# Tuning a minibinder against a HicB antitoxin

The target is a type II toxin-antitoxin system HicB family antitoxin from a Flavobacteriales bacterium.

Target sequence: MKLTALIEKSEDGWFVGQLEEFPEVLSQGKTLSEVKSNLLDALSVLVDANRESVAFNNKGKTVIREQLEVV

Starting minibinder: SNREIEQLELIFAVLMKLLKKLENKPHGEKLARKVIPDFFDRFKREFPDMDKDEIIERFEKYFNREKKKGAPYFDEDSEKDLELFKEVVKEQ

A model of the two together, with the target as the first chain:
């Protein structure tokens, strides 16, 4: 499974981007490569923080942990 | 409840981390104004009994507590993120 970045070049020459799959993941950069990297960094922050929130919500519960690979 | 408040504060922490990444760049405020409504929709979904005023009050209290402790992402530069959050949420 691949993620899709929607990127626009602003009048000031900066690239502004958003992920389709995670609309709260937004970033900017001076180059196309930089905005893509910054989007992935912001996604990592969101994923790690959501992982912490889910762990808190399941504190004290007996759970089965299984990893899934998205293809 | 105390558990509900702790859950809310975890989400506040996520938002602050994302807003912090937007600081000090030309489109930062514009992008922050797009992120905050998405989180407000999440607050309404997960905490349906909390209104805008309560969410704002709890965010500000949480922000000031974390800033006093010297926590990452809650510094003097982040005061503008707090004020932007309050402004945008009031508009919702």
């Amino acid at each position: 499974m691949k993620l899709t970045a929607l990127i626009e070049k602003s009048e000031d020459g900066w690239f502004v981007g958003q992920l389709e799959e995670f609309p709260e993941v937004l970033s900017q950069g001076k180059t196309l490569s930089e905005v893509k990297s910054n989007l992935l960094d912001a996604l990592s922050v969101l994923v790690d923080a959501n992982r912490e929130s889910v762990a808190f919500n399941n504190k004290g519960k007996t759970v089965i942990r299984e990893q899934l690979e998205v293809v | 409840s105390n558990r509900e408040i702790e859950q809310l504060e975890l989400i506040f922490a996520v938002l602050m981390k994302l807003l912090k990444k937007l600081e000090n760049k030309p489109h930062g405020e514009k992008l922050a104004r797009k992120v905050i409504p998405d989180f407000f929709d999440r607050f309404k979904r997960e905490f349906p009994d909390m209104d805008k005023d309560e969410i704002i009050e709890r965010f500000e209290k949480y922000f000031n507590r974390e800033k006093k402790k010297g926590a990452p992402y809650f510094d003097e530069d982040s005061e503008k993120d707090l004020e932007l959050f309050k402004e945008v949420v009031k508009e919702q």

Every structure and outcome here is computed, so a design's standing reflects a predicted interface rather than a laboratory measurement.

## 1. What do K25R and V35N do to the starting design?

The variant ranks worse, and the starting design remains the parent. In the parent, Lys25, in the loop after the binder's first helix, rests against the target's Trp14 and Gln28. Val35, on the second helix, meets the target's Leu26. The variant cannot be placed reliably on the target, so there are no new contacts to tell the two substitutions apart.

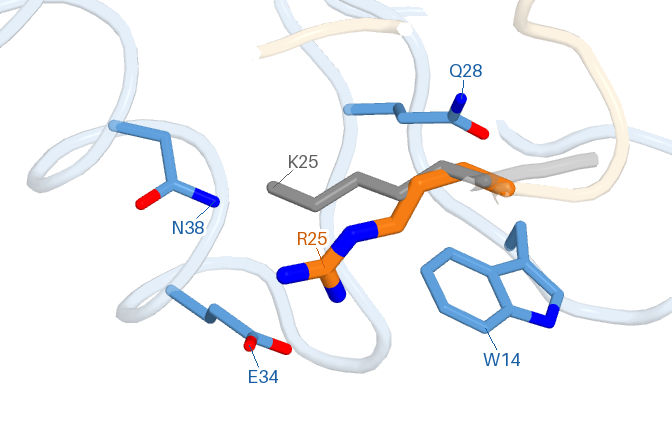
K25R near the target's Trp14 and Gln28, with the old side chain in gray, the new one in orange and target residues in blue. Only one of the repeated predictions is pictured each time, with dashes for its possible hydrogen bonds; only those that persist from model to model count as bonds in the text.

## 2. How does the binder fare with H27S and F39I?

It ranks far worse, with no dependable bound structure. The binder's His27, also in the loop, hydrogen-bonds to the target's Asp12, lies against its Trp14, Val16 and Gln28, and bonds to Gln28 through the backbone. Phe39, on the second helix, only grazes the target's Glu24. Losing histidine is the likelier cause, since serine is too small to cover the same surface.

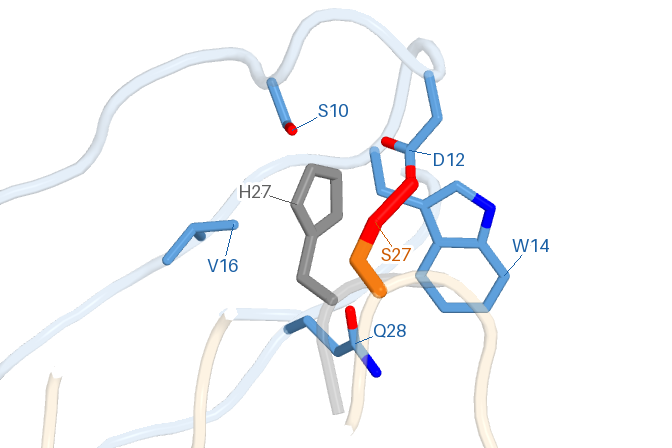
H27S beside the target's Asp12, Trp14, Val16 and Gln28.

## 3. What comes of K21R with L22Q?

The ranking hardly moves, and the parent stays. Both positions lie late in the binder's first helix. Lys21 leans on the target's Asp41, Ala42 and Val45; arginine gives up Val45 but hydrogen-bonds to the backbone of the target's Asn38. Gln22 turns leucine's faint contact into a hydrogen bond with the target's Leu26 backbone. Meanwhile the binder's Leu18 loses the target's Ala42, so the polar gains may just offset the lost packing.

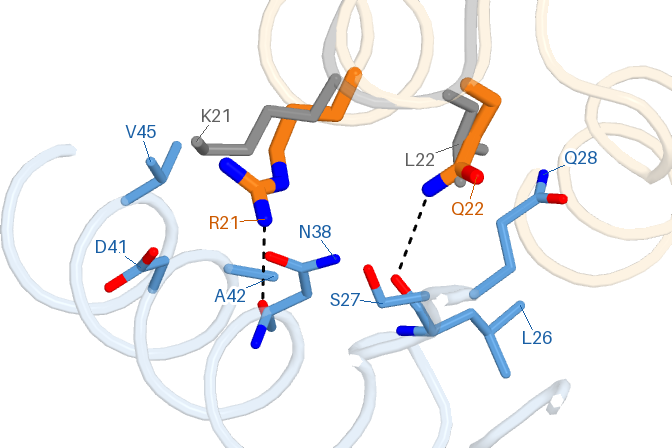
K21R and L22Q with the target's Leu26, Asn38, Asp41, Ala42 and Val45.

## 4. Where do L18I and K34R leave the design?

They leave it ranking worse than the parent. On the binder's first helix, Leu18 covers the target's Ala42 and Val45, whereas isoleucine makes no lasting contact. On the second helix, Lys34 only brushes the target's Leu26, while arginine settles against it and hydrogen-bonds to the target's Gln18. Isoleucine branches close to the backbone and may fit poorly here, but the pair does not isolate that effect.

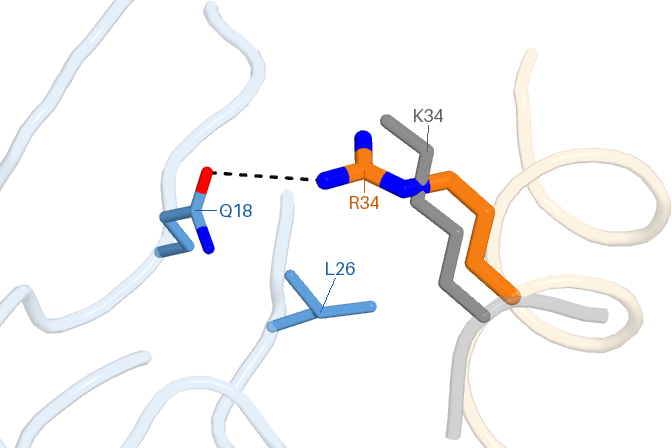
K34R next to the target's Gln18 and Leu26.

## 5. What happens when L10K joins H27R?

This variant ranks far worse and yields no trustworthy complex. The binder's Leu10, on the first helix, normally sits against the target's helical Ser53 and Phe56, and lysine brings a charge to that site. Arginine replaces the compact His27 ring, which lies on the target's strands, with a long, flexible chain. Either change could be damaging.

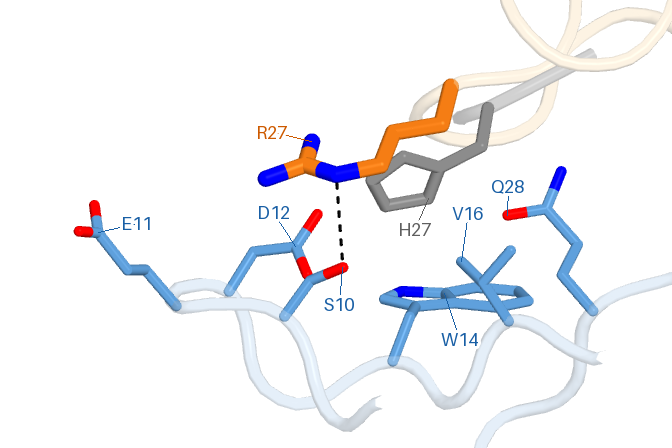
H27R among the target's Asp12, Trp14, Val16 and Gln28.

## 6. How does the loop respond to K25S and P26L?

The design ranks far worse, and its position on the target becomes uncertain. In the parent, the binder's Lys25 and Pro26 both contact the target's Trp14. Serine lacks lysine's long hydrocarbon stem, and leucine lacks proline's restraint on the backbone. Together they plausibly cost both aromatic packing and loop shape.

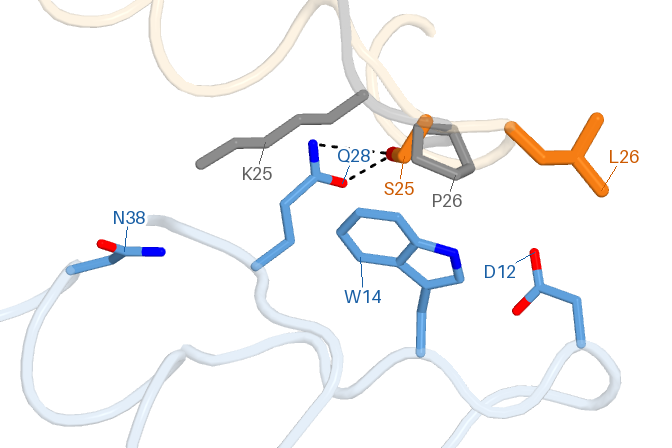
K25S and P26L near the target's Trp14 and Gln28.

## 7. What is the effect of L10I and D38Y?

The variant ranks far better and becomes the parent. The binder's Ile10 keeps leucine's contacts with the target's Ser53 and Phe56 and adds Glu52. On the binder's second helix, Asp38 only skims the target's Pro23 and Glu24; tyrosine lies against both and hydrogen-bonds to the target's Gln18.

Trading a negative charge near a glutamate for a broad ring makes chemical sense. Still, both substitutions add contacts, and neither can claim the gain alone.

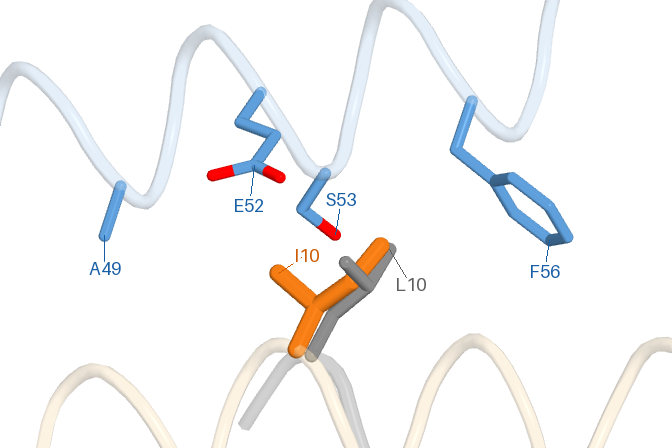
L10I against the target's Glu52, Ser53 and Phe56.

## 8. What do V14N and L22A make of the new parent?

The result ranks worse. The binder's Val14, midway along the first helix, contacts the target's Leu46 and Ala49. Asparagine keeps Ala49 and hydrogen-bonds to its backbone, but loses Leu46. The binder's Ala22, like the leucine before it, is marginal to the interface, yet nearby Leu31 loses the target's Val16. A polar amide may suit the nonpolar patch poorly, or shrinking position 22 may loosen the binder.

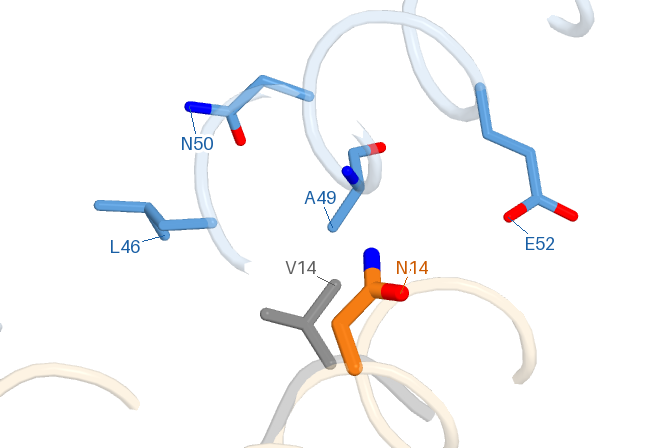
V14N by the target's Leu46 and Ala49.

## 9. How do V14A and V35N work together?

This pair ranks better, and both substitutions are carried into the next parent. The binder's Ala14 gives up valine's packing and only brushes the target's Val45 and Ala49. Asn35 exchanges valine's contact with the target's Leu26 for a hydrogen bond to the backbone of its Glu24.

The first helix also adjusts: the binder's Gln7 gains hydrogen bonds to the target's Asn57 and Ser53 backbone, and Ile10 trades the target's Phe56 for Ala49. Alanine may let the helix seat differently, though the credit is shared. V35N also appeared in variant 1, so its partner substitution or the surrounding sequence evidently matters.

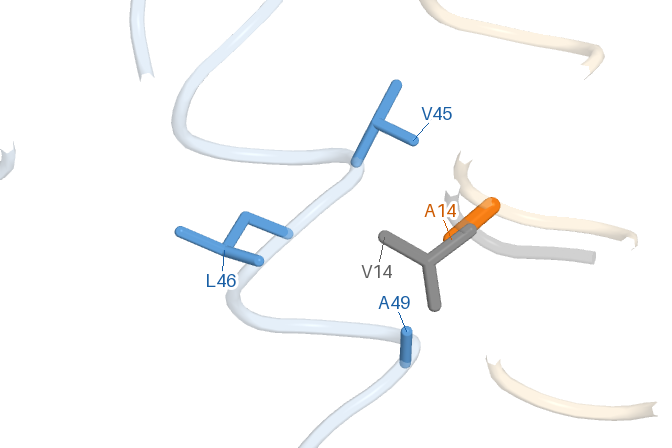
V14A facing the target's Val45, Leu46 and Ala49.

## 10. What follows from K21N and K25E?

The ranking gets worse. The binder's Lys21 is by now only lightly engaged with the target's Asp41, Ala42 and Val45, and asparagine drops away from them. Glu25 retains lysine's contacts with the target's Trp14 and Gln28, so lost packing explains little. Removing two positive charges and adding a negative one may be unfavorable against this acidic target.

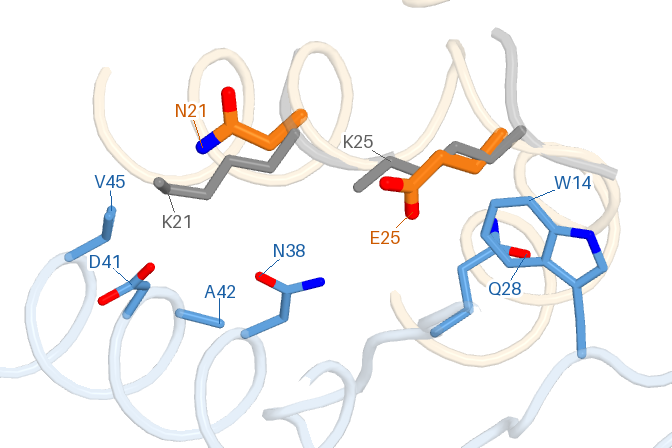
K25E and K21N with the target's Trp14, Gln28, Asp41, Ala42 and Val45.

## 11. Do R3E and R58Q change the picture?

The variant ranks about level with the parent, which is kept. At the start of the binder's first helix, Glu3 still touches the target's Phe56 but loses arginine's hydrogen bond to the target's Asn57 backbone. Position 58, on the binder's third helix, has no persistent target contact as either residue. The peripheral hydrogen bond appears dispensable.

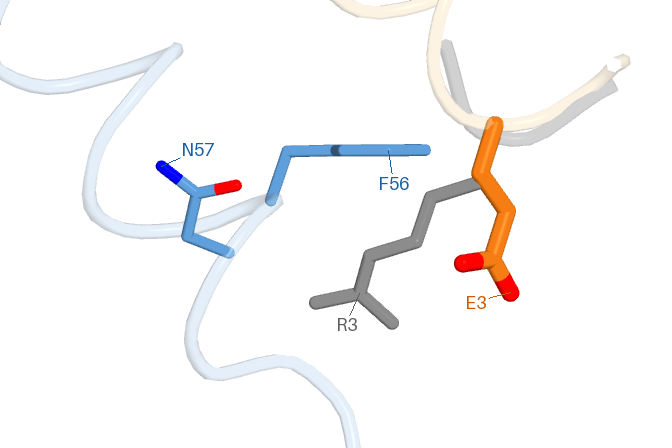
R3E beside the target's Phe56 and Asn57.

## 12. What about L18S with N35L?

Together they make no real difference to the ranking, and neither is kept. The binder's Ser18 loses leucine's hold on the target's Ala42 and only grazes Val45. Leu35 replaces asparagine's backbone hydrogen bond with packing against the target's Glu24 and Leu26, while the binder's Phe39 reaches the target's Leu46. Gains may balance losses. Since serine is tolerated here, lost Leu18 contacts alone are a weak explanation for variant 4.

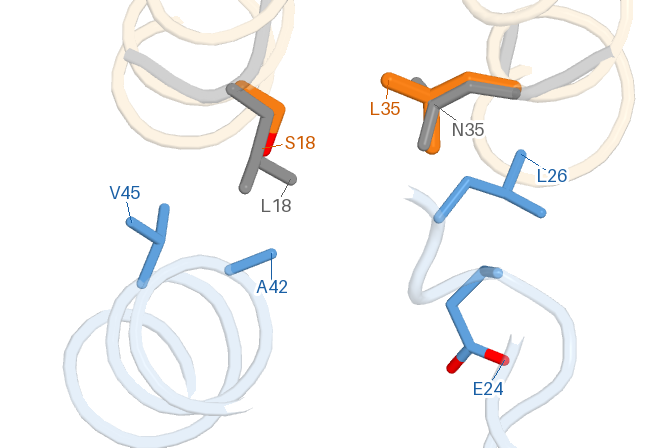
N35L and L18S with the target's Glu24, Leu26, Ala42 and Val45.

## 13. How does I10A fare alongside H27R?

The combination ranks far worse. Where the binder's Ile10 spans the target's Ala49, Glu52 and Ser53, alanine reaches only Glu52, and the binder's Gln7 loses its hydrogen bonds to Ser53. Arg27 forms a salt bridge with the target's Asp12 but abandons histidine's contacts with the target's Val16 and Gln28. Two separate patches weaken at once, which probably accounts for the size of the drop.

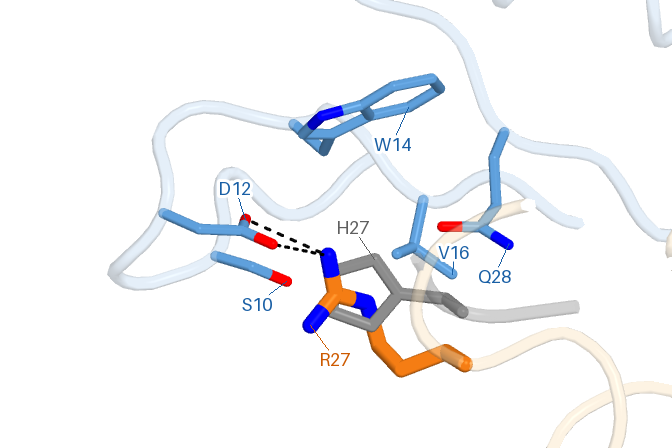
H27R with the target's Asp12, Val16 and Gln28.

## 14. What do E6R and Q7E bring to the first helix?

The design ranks much as before, so the parent stands. The binder's Arg6 keeps glutamate's contact with the target's Phe56 and adds a salt bridge to its Glu52. The binder's Glu7 still hydrogen-bonds to the target's Asn57, but lacks glutamine's contacts with Ser53 and Phe56. The new charge pair may compensate for those losses.

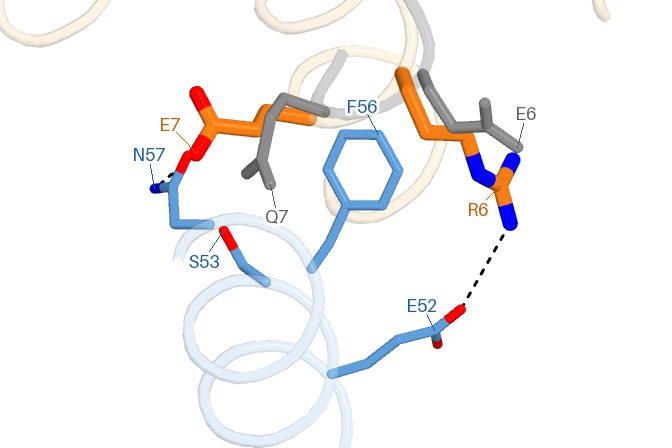
Q7E and E6R along the target's Glu52, Ser53, Phe56 and Asn57.

## 15. Where does I10V with G28I land?

It ranks worse, for reasons the contacts do not reveal. The binder's Val10 touches the same target residues as isoleucine: Ala49, Glu52 and Ser53. Position 28, at the start of the binder's second helix, only skims the target's Gln28 as either glycine or isoleucine. Valine may fill its site less fully, or the turn out of the loop may need glycine's flexibility.

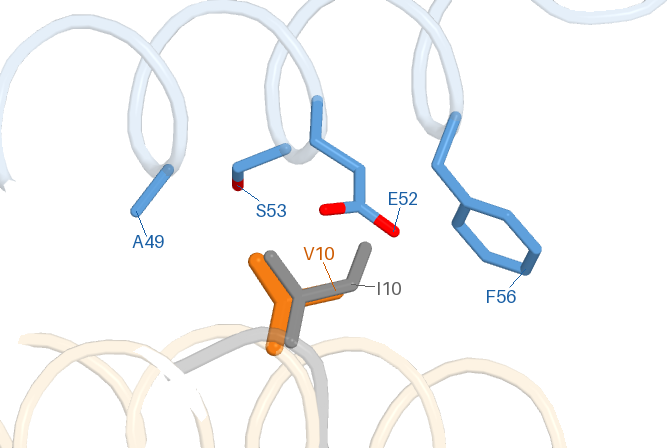
I10V against the target's Ala49, Glu52 and Ser53.

## 16. What results from R3Q and K25H?

A worse ranking results. The binder's Gln3 stays on the target's Phe56 and loses the hydrogen bond to its Asn57 backbone, a loss that variant 11 tolerated. That points toward the binder's position 25. Histidine there still meets the target's Trp14 and Gln28, but neighboring His27 no longer packs against the target's Asp12, suggesting a subtly altered loop.

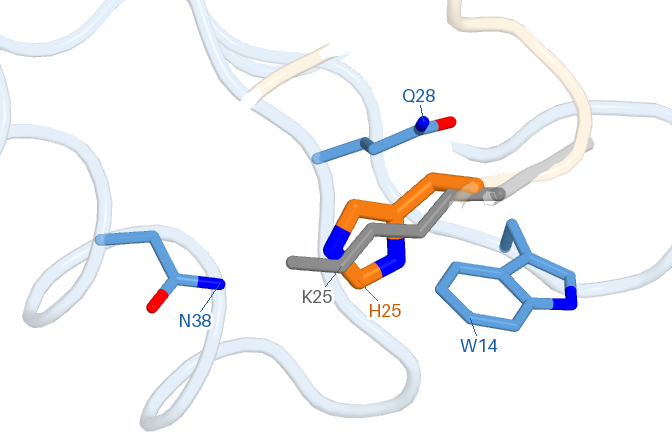
K25H near the target's Trp14 and Gln28.

## 17. How does the second helix take L31R and R42Q?

The variant ranks far worse than its parent. The binder's Leu31 sits on the target's strands at Val16, Ser27 and Gln28. Arginine keeps Val16, shifts to the target's Leu26 and hydrogen-bonds to its Gly17 backbone, while the binder's His27 loses its backbone bond to Gln28. The binder's Gln42 also loses arginine's hydrogen bond to the target's Asn50. Placing a charge on a largely nonpolar patch is a plausible cost, though either substitution may contribute.

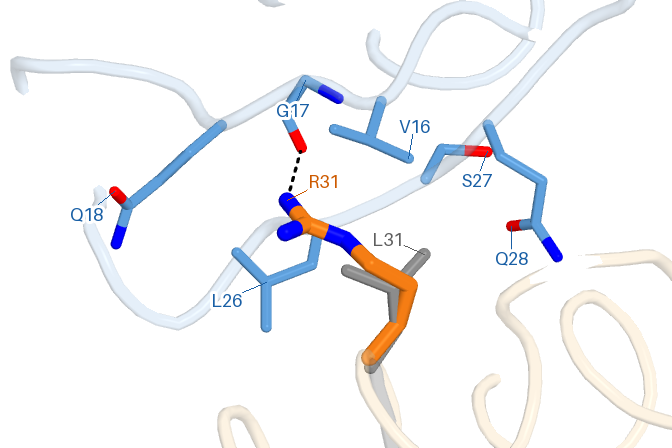
L31R over the target's Val16, Gly17, Leu26, Ser27 and Gln28.

## 18. What happens with P26L and F39W?

The pair ranks far worse. The binder's Leu26 leaves proline's place on the target's Trp14 and only brushes its Asp12. The binder's Trp39 keeps phenylalanine's contact with the target's Glu24, adds the target's Leu46 and hydrogen-bonds to the Glu24 backbone, while the binder's Asn35 loses its own bond there. P26L also featured in the steep drop of variant 6, making it the stronger suspect.

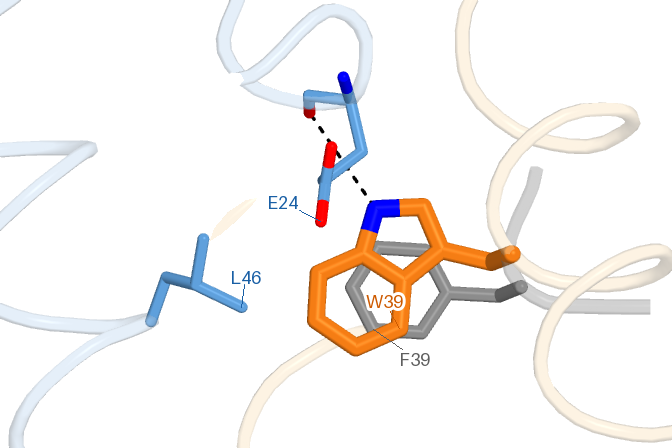
F39W between the target's Glu24 and Leu46.

## 19. What is the outcome of H27R with K34H?

This variant ranks worse. The binder's Arg27 again forms a salt bridge with the target's Asp12 at the expense of contacts with the target's Val16 and Gln28. The binder's His34 only grazes the target's Leu26, where lysine lay firmly against it. H27R accompanies a decline with each of its partners, suggesting that the salt bridge cannot replace histidine's fit.

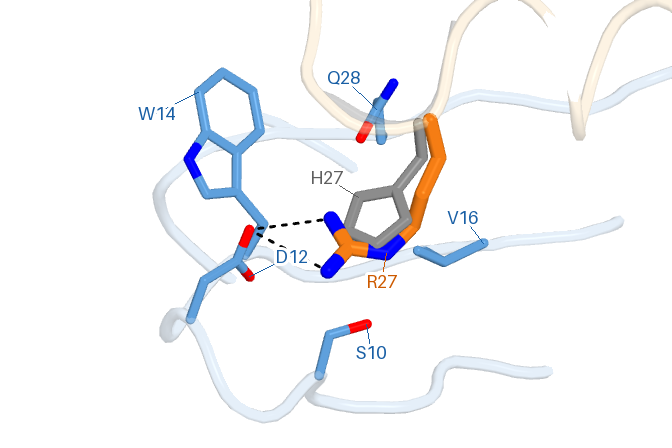
H27R beside the target's Asp12, Val16 and Gln28.

## What does this target want from a binder?

The best design overall is variant 9, which carries L10I, V14A, V35N and D38Y. It ranks far better than the start and has a confidently predicted interface.

Final sequence: SNREIEQLEIIFAALMKLLKKLENKPHGEKLARKNIPYFFDRFKREFPDMDKDEIIERFEKYFNREKKKGAPYFDEDSEKDLELFKEVVKEQ

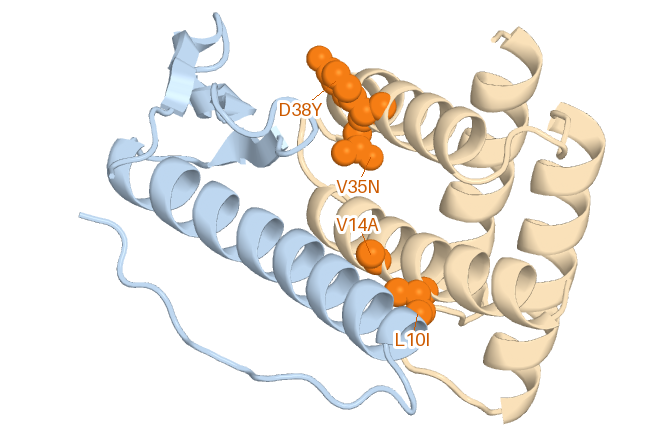
The final complex, with the target in pale blue, the binder in pale orange and side chains that differ from the start as orange spheres.

The predictions favor keeping the binder's Lys25, Pro26 and His27 loop intact over the target's Asp12, Trp14, Val16 and Gln28. Every variant that alters it ranks worse, although each carries two substitutions. Beside the loop, they favor a nonpolar Leu31 on the target's strands.

Against the target's helix, the preferred binder has a substantial hydrophobic side chain at position 10, with isoleucine in the best design, and a small nonpolar one at 14. On the binder's second helix, the favored arrangement puts aromatic Tyr38 against the target's Pro23 and Glu24, with Lys34 on its Leu26 and Arg42 bonded to its Asn50. Binder positions 3, 6, 7, 18 and 35 contact the target too, but tolerate some paired changes.

The predictions argue against charges at binder positions 10 and 31, shrinking position 10, and replacing Pro26 or His27. They also caution against giving up close packing for a new hydrogen bond or salt bridge, a trade that often accompanies a worse ranking here.